Biochemist: The target is GX532_01655, a UPF0342 protein from Bacillota. Its site is a largely helical surface mixing hydrophobic, polar and charged side chains, and the design is a 72-residue minibinder with four helices.

Target sequence: MIYDQAHKLARAIRASSEYRDLKAAQKQLEKNEESQKVLHDFQAKQFEIQTLQMLGQEVSLEKKEEFEKMSEVLQFHPTVQDYLQAEYRMIKIMGDIQKIITDALGLDRFEVEE

Starting binder: QFPYFVGLSREDKMDQVLFRLMKKKIAIRNGKVSPDEEEKFRRTLRQLEKRFENSKDPDERNFALQIRILLQ

Predicted complex (target, then binder):
């Protein structure tokens, strides 16, 4: 029963310390609008830079300097730092799970030409 | 101190982008994203999908596949 197993996996994720830490960090972050804006602006800029780099496009000096300044501001926002760390741990779990599933499925038929 | 941007591997960056897309999809469903922001996100991810869909690296092809699935 594939969906029974999917629900068991979802429950295991919700029971993890990674999930609990993420939700706790979210709750603390919701108490401070300035910190919420810092997080939003930081993640938006991070995403923009990462995608430009993945597309092989230049990241302007202005954009790099702006990101560095945003990064420096994080030291004054421990709730944002906690959230980012918790989010990173959750991202690693989700990526590991996705890799387990794709490895098991052999959907790398894209490599049949070996 | 800065795990969120220090030492990120290519795989970590792809995982981060996919996670951000998933969160954005949820935010869009909940009406929390402007139409202009949604269009920009979709355009960027379609560019990434096109960039990697025919890559010789299977991890990059999988990344493109996951983007396509999430953009549905």
């Amino acid at each position: 029963m594939i969906y029974d197993q999917a629900h068991k996996l979802a429950r295991a994720i919700r029971a993890s310390s990674e999930y609990r830490d993420l939700k706790a960090a979210q709750k603390q972050l919701e108490k401070n609008e300035e910190s919420q804006k810092v997080l939003h602006d930081f993640q938006a800029k991070q995403f923009e830079i990462q995608t430009l780099q993945m597309l092989g496009q230049e990241v302007s000096l202005e954009k790099k300097e702006e990101f560095e300044k945003m990064s420096e501001v994080l030291q004054f926002h421990p709730t944002v730092q906690d959230y980012l760390q918790a989010e990173y741990r959750m991202i690693k779990i989700m990526g590991d799970i996705q890799k387990i599933i794709t490895d098991a499925l052999g959907l790398d038929r894209f490599e049949v030409e070996e | 101190q800065f795990p969120y941007f220090v030492g990120l591997s290519r795989e970590d960056k792809m995982d981060q982008v996919l996670f951000r897309l998933m969160k954005k999809k949820i935010a869009i469903r909940n009406g929390k994203v402007s139409p202009d922001e949604e269009e920009k996100f979709r355009r960027t991810l379609r560019q990434l999908e096109k960039r990697f869909e025919n890559s010789k690296d299977p991890d990059e092809r999988n990344f493109a596949l996951q983007i396509r699935i999430l953009l549905q």

Structural biologist: The structures and the changes in binding are all computed, and none is measured. Each mutant is made from and compared with the best design so far, which we call the reference.

Biochemist: In binder helix 2, Lys13 only grazes the target's Gln50, Gln53 and Met54. What does K13L do?

Structural biologist: It comes out ahead in the prediction and becomes the reference. Leu13 rests against target Gln50 and Met54, and binder Met14 and Val17 gain contacts there, although Gln16 loses its hydrogen bond to that glutamine. A hydrophobic side chain probably suits the methionine better than a charged one.

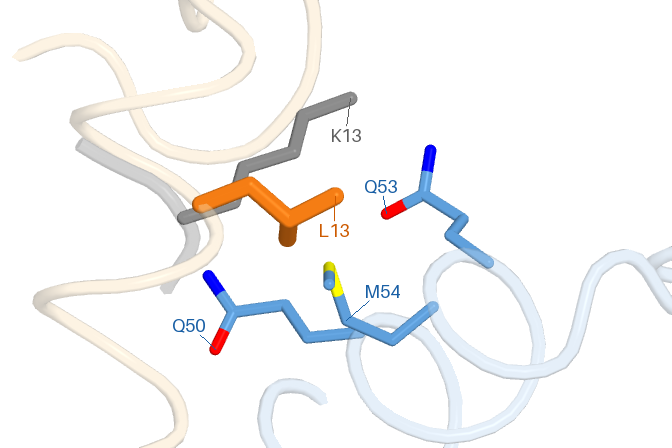
K13L beside target Gln50, Gln53 and Met54, with the old side chain gray, the new one orange and target residues blue. The close-ups each come from a single predicted structure, whose polar contacts are dashed; the description keeps to bonds found in a majority of the models.

Biochemist: What about D15N+L48I+Q66G? Binder Asp15 skims target Ile91 and Gly95, Leu48 lies against target Met54 and Leu55, and Gln66 against target Gln98.

Structural biologist: The calculation strongly disfavors it. Asn15 sits much as aspartate does, Ile48 trades target Met54 for Thr51, and Gly66 hardly reaches Gln98. Lost packing or a glycine loosening helix 4 could be responsible, but this mutant cannot separate them.

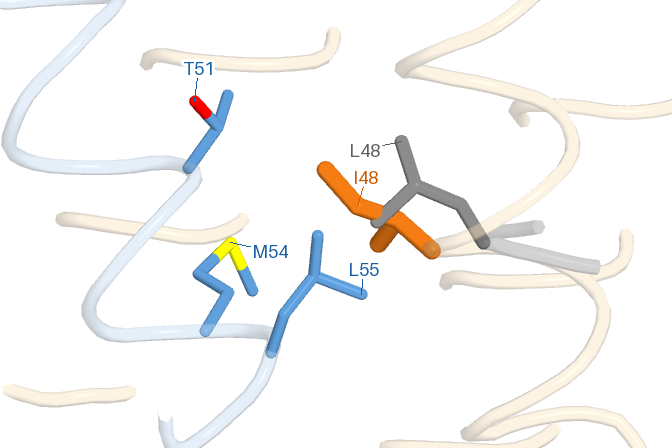
L48I with target Thr51, Met54 and Leu55.

Biochemist: In E11A+L13F+L65V, binder Glu11 starts near the like charge of target Asp96, Leu13 on target Gln50 and Met54, and Leu65 just within reach of target Leu107. How does it fare?

Structural biologist: It comes out far behind in the prediction. Ala11 has no lasting contact, Phe13 adds target Gln53, and Val65 settles against Leu107. Those changes look harmless, so the contacts do not explain the loss.

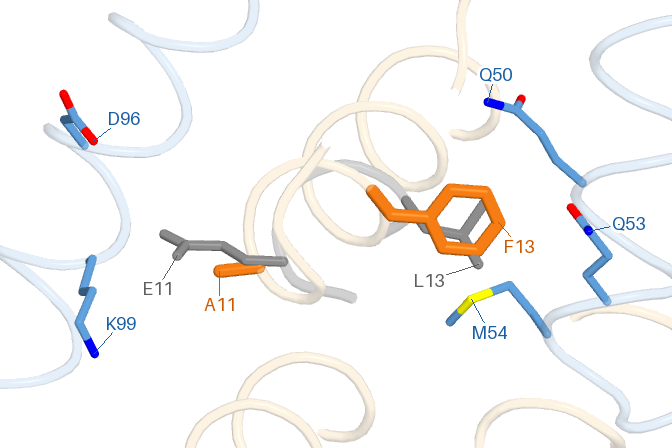
L13F and E11A with target Gln50, Gln53, Met54, Asp96 and Lys99.

Biochemist: And D15Q+E49P+S55N? Of these binder residues, only Asp15 meets the target, lightly, at Ile91 and Gly95.

Structural biologist: This mutant is heavily disfavored by the calculation. Gln15 packs against target Gly95, while the other two stay clear of the interface. Proline may disrupt helix 3, since it lacks the backbone amide hydrogen a helix uses, but its effect is not isolated.

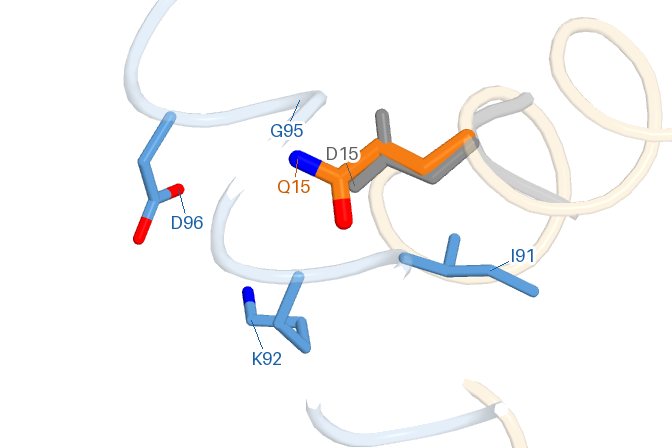
D15Q with target Ile91, Lys92, Gly95 and Asp96.

Biochemist: E11N+D12F+R20N replaces three binder charges. Glu11 is near target Asp96; Asp12 hydrogen-bonds to target Tyr88 and pairs with Lys92; Arg20 leans on target Phe47 and pairs with Glu87. What happens?

Structural biologist: In the prediction it comes out behind. Asn11 makes no stable contact, Phe12 meets target Tyr88 and Ile91, and Asn20 keeps Phe47. Both salt bridges and the bond to Tyr88 disappear, and the new packing probably cannot repay that.

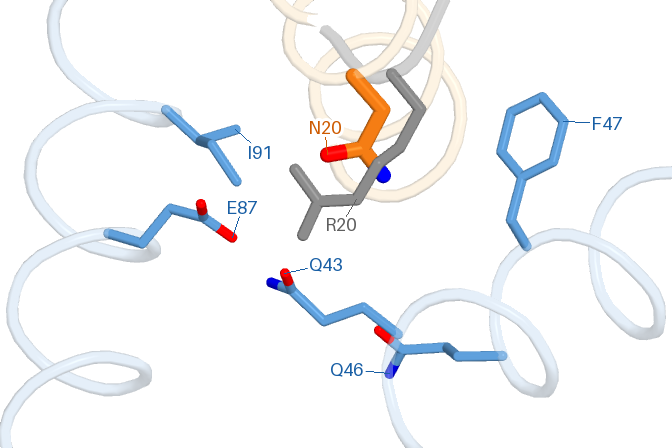
R20N with target Gln43, Gln46, Phe47, Glu87 and Ile91.

Biochemist: What does L13F do alone, replacing the leucine on target Gln50 and Met54?

Structural biologist: It comes out far behind in the prediction, so it could account for the earlier loss with E11A+L13F+L65V. Phe13 keeps both partners and adds target Gln53. The contacts show no obvious fault, though a rigid ring may fit this spot less well than leucine.

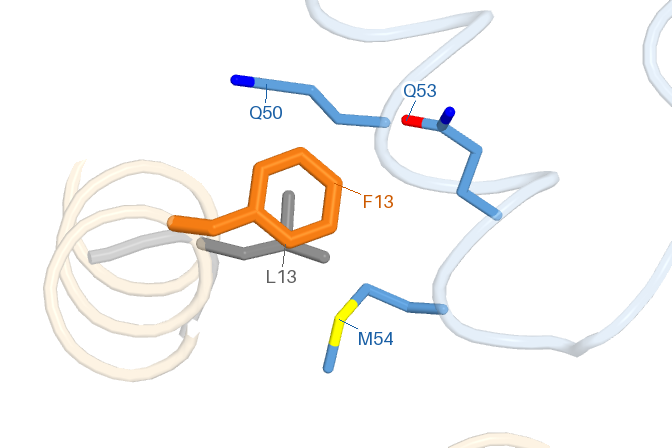
L13F with target Gln50, Gln53 and Met54.

Biochemist: Consider F5L+F19M+R20M. Binder Phe5 touches target Ile49 and Phe67, Phe19 touches target Glu87 and Ile91, and Arg20 has target Phe47 and Glu87 as partners.

Structural biologist: The calculation disfavors it. Leu5 retains only Phe67 and Met19 only Ile91, while Met20 lies along target Gln43 and Phe47 without a salt bridge. Losing the aromatic surfaces, the charge pair or both is the likely cost.

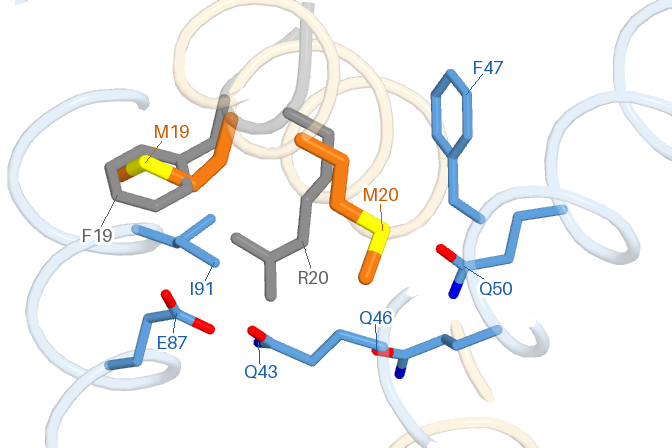
R20M and F19M with target Gln43, Gln46, Phe47, Gln50, Glu87 and Ile91.

Biochemist: Val6, in binder helix 1, has no consistent target contact. Does V6I matter?

Structural biologist: It comes out about level in the prediction and is not kept. Ile6 finds no steady partner either, so the extra carbon seems to add little.

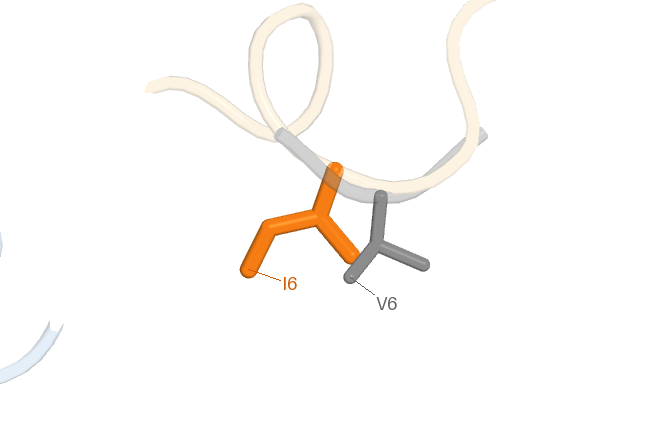
V6I, with no target residue near enough to draw.

Biochemist: How about D15N alone, where the binder's aspartate brushes target Ile91 and Gly95?

Structural biologist: The calculation has no real preference, and the reference stands. Asn15 makes the same faint contacts, suggesting the charge is dispensable in this design. That points toward L48I, Q66G or the combination as the trouble in D15N+L48I+Q66G.

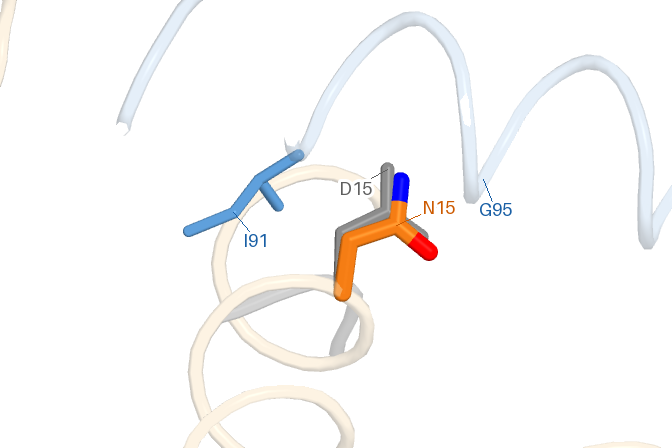
D15N with target Ile91 and Gly95.

Biochemist: Q1N shortens the binder's first residue, which has no settled contact with the target. Any effect?

Structural biologist: The prediction is essentially unchanged, so Gln1 stays. Asn1 is also unengaged, as one might expect at a chain end.

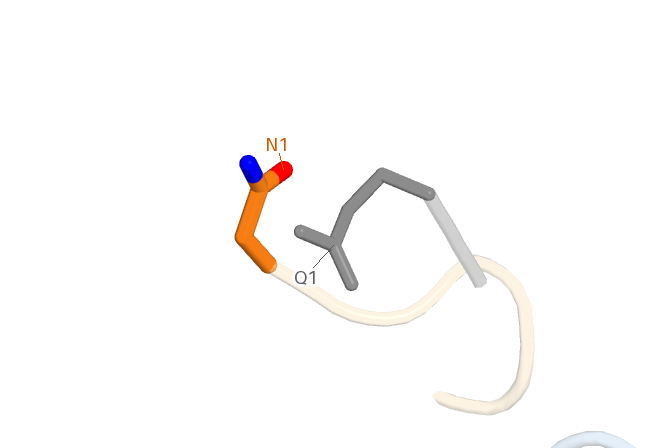
Q1N, with the old binder laid onto the new pose and no target residue close enough to show.

Biochemist: Phe63, in binder helix 4, sits against target Met54. What follows from F63Q?

Structural biologist: That mutant comes out behind in the prediction. Gln63 has no steady target partner, and binder Leu48 also loses Met54. The ring probably helps hold a hydrophobic cluster around that methionine, a job poorly suited to a polar amide.

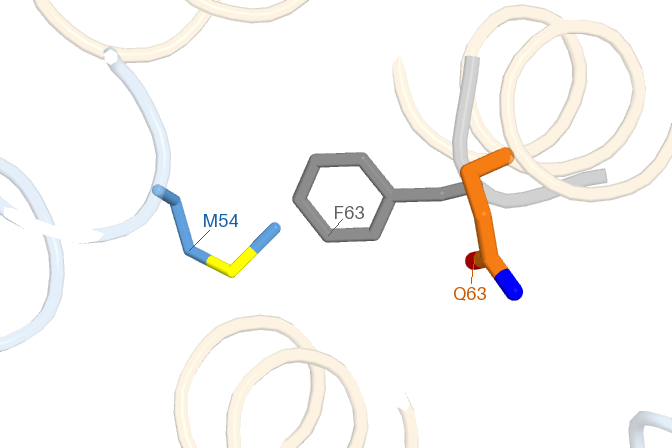
F63Q with target Met54.

Biochemist: And F19N+Q47F+Q66K? Binder Phe19 covers target Glu87 and Ile91, Gln47 grazes target Leu55, and Gln66 rests on target Gln98.

Structural biologist: It is strongly disfavored by the calculation. Asn19 keeps Ile91 and hydrogen-bonds to Glu87, but binder Arg20 loses its salt bridge to that glutamate. The binder's new Phe47 packs against Leu55, its neighbor Leu48 loses target Met54, and Lys66 scarcely meets Gln98. These losses may add up, and no one substitution can be blamed.

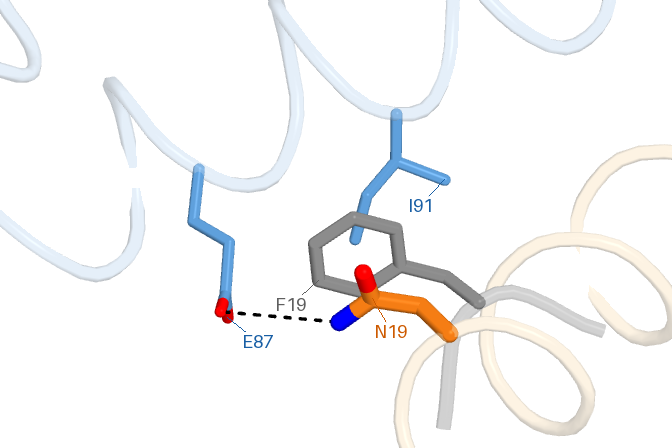
F19N with target Glu87 and Ile91.

Biochemist: D12W puts tryptophan where the binder's aspartate bonds with target Tyr88 and Lys92. How does that compare?

Structural biologist: It falls far behind in the prediction. Trp12 lies against Tyr88, but the hydrogen bond and salt bridge are gone, and binder Val17 loses target Met54. Together with the mutant containing D12F, this suggests that aromatic bulk cannot replace a small, well-paired acid here.

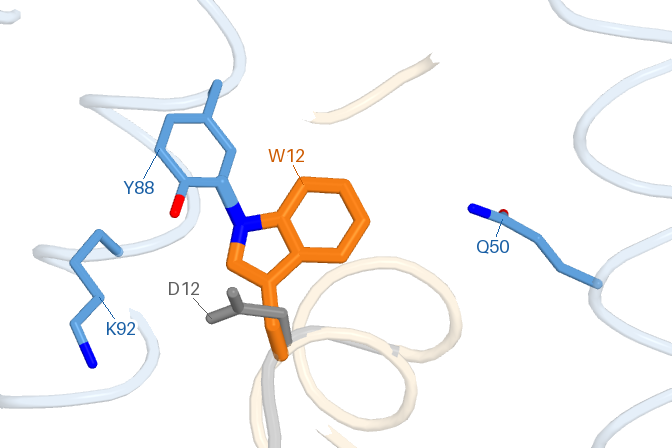
D12W with target Gln50, Tyr88 and Lys92.

Biochemist: Glu53, in binder helix 3, only just reaches target Arg109. What of E53D?

Structural biologist: It is neither favored nor disfavored by the calculation, and is not carried forward. The shorter Asp53 gives up that fleeting contact, which presumably contributes little.

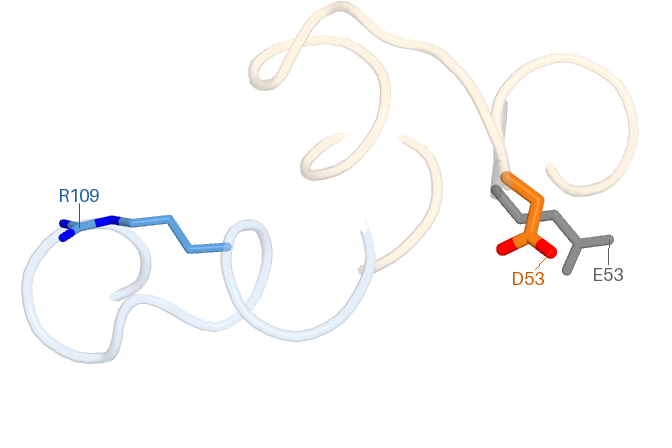
E53D with target Arg109.

Biochemist: Binder Tyr4 nestles among target Phe42, Leu74 and Leu84, with a backbone hydrogen bond to target Gln46. What happens with Y4F?

Structural biologist: It roughly ties with the reference in the prediction, so tyrosine stays. Phe4 keeps Phe42 and Leu84 but loses the other two contacts. The ring seems to suffice without its hydroxyl.

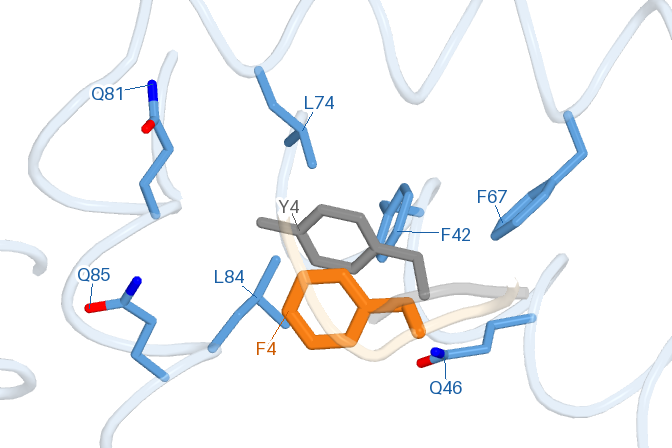
Y4F with target Phe42, Gln46, Phe67, Leu74, Gln81, Leu84 and Gln85.

Biochemist: What about L65F, at the binder leucine that skims target Leu107?

Structural biologist: The two come out about even in the prediction, and the reference is unchanged. Phe65 makes fuller contact with Leu107, but extra packing there apparently earns little.

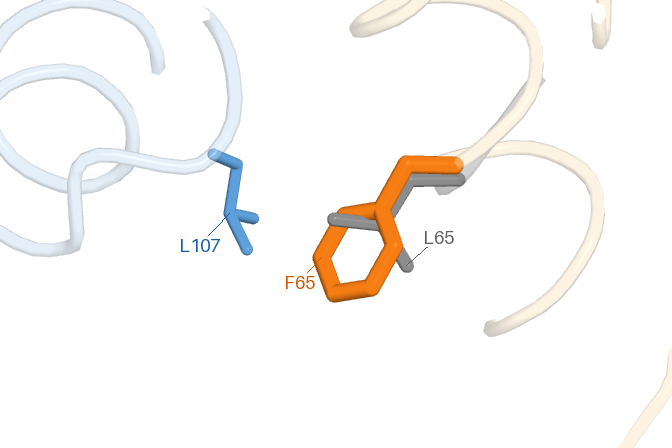
L65F with target Leu107.

Biochemist: Take V6I+F52Y+R61K. Binder Val6 has no steady partner, Phe52 touches target Met54, and Arg61 pairs with target Asp108 while lying against Phe110.

Structural biologist: It is favored by the calculation and becomes the reference. Ile6 now reaches target Phe67, and Tyr52 keeps the packing on Met54 while hydrogen-bonding to its backbone. Lys61 retains only a slight touch on Asp108, and target Lys99 switches its salt bridge from binder Asp59 to Glu11. With V6I neutral alone, the tyrosine's bond is a plausible reason, though neither F52Y nor R61K is isolated.

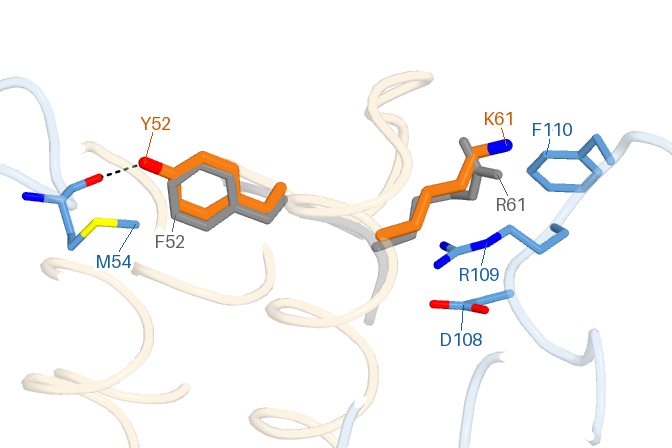
R61K and F52Y with target Met54, Asp108, Arg109 and Phe110.

Biochemist: Lys24, in binder helix 2, makes no lasting target contact. Does K24Q change anything?

Structural biologist: It comes out about level in the prediction and is not adopted. Gln24 also stays off the target, so this charge probably matters little.

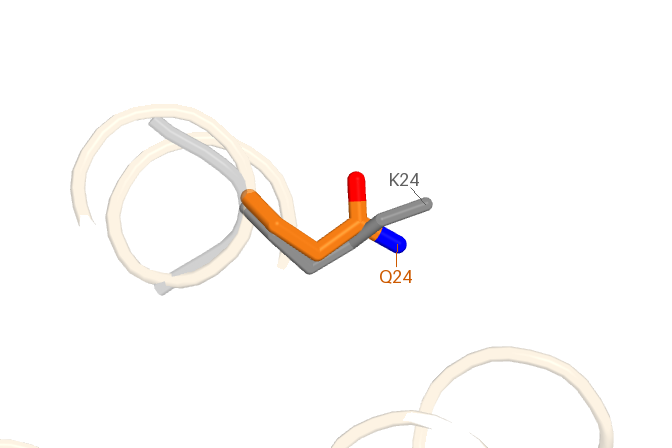
K24Q, with no target residue within drawing range.

Biochemist: Which design is best overall?

Structural biologist: The one carrying V6I+K13L+F52Y+R61K. It comes out far ahead of the start in the prediction, and its interface is modelled with confidence.

Final binder: QFPYFIGLSREDLMDQVLFRLMKKKIAIRNGKVSPDEEEKFRRTLRQLEKRYENSKDPDEKNFALQIRILLQ

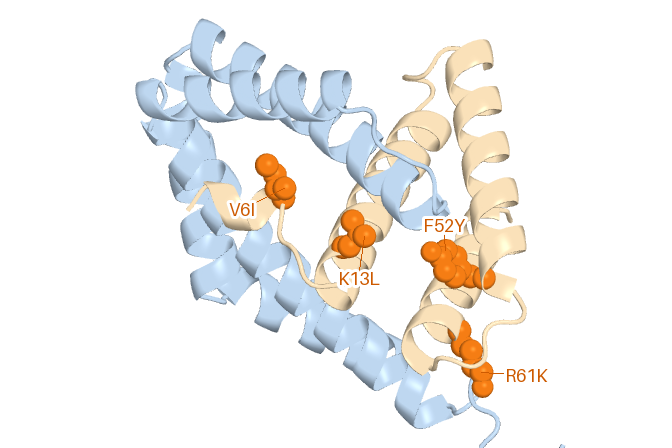
The whole final complex, with the target pale blue, the binder pale orange and the side chains of V6I+K13L+F52Y+R61K as orange spheres.

Biochemist: So what does this target want from a binder?

Structural biologist: The predictions favor a hydrophobic cluster around target Met54, formed by binder Leu13, Met14, Val17, Leu48, Tyr52 and Phe63. Single substitutions support leucine over lysine or phenylalanine at 13, and phenylalanine over glutamine at 63. A hydroxyl at 52 that reaches the target backbone may help.

They also favor keeping binder Asp12 paired with target Tyr88 and Lys92. On the weaker evidence of combined substitutions, they favor Arg20 against target Phe47 and Glu87, Phe19 against target Ile91, Gln66 against target Gln98, and an aromatic ring at binder position 5.

The calculation disfavors large rings at binder positions 12 and 13, and mutants that put proline or glycine into its helices. Modest changes at the edges make little predicted difference, and an added contact is no guarantee of better predicted binding.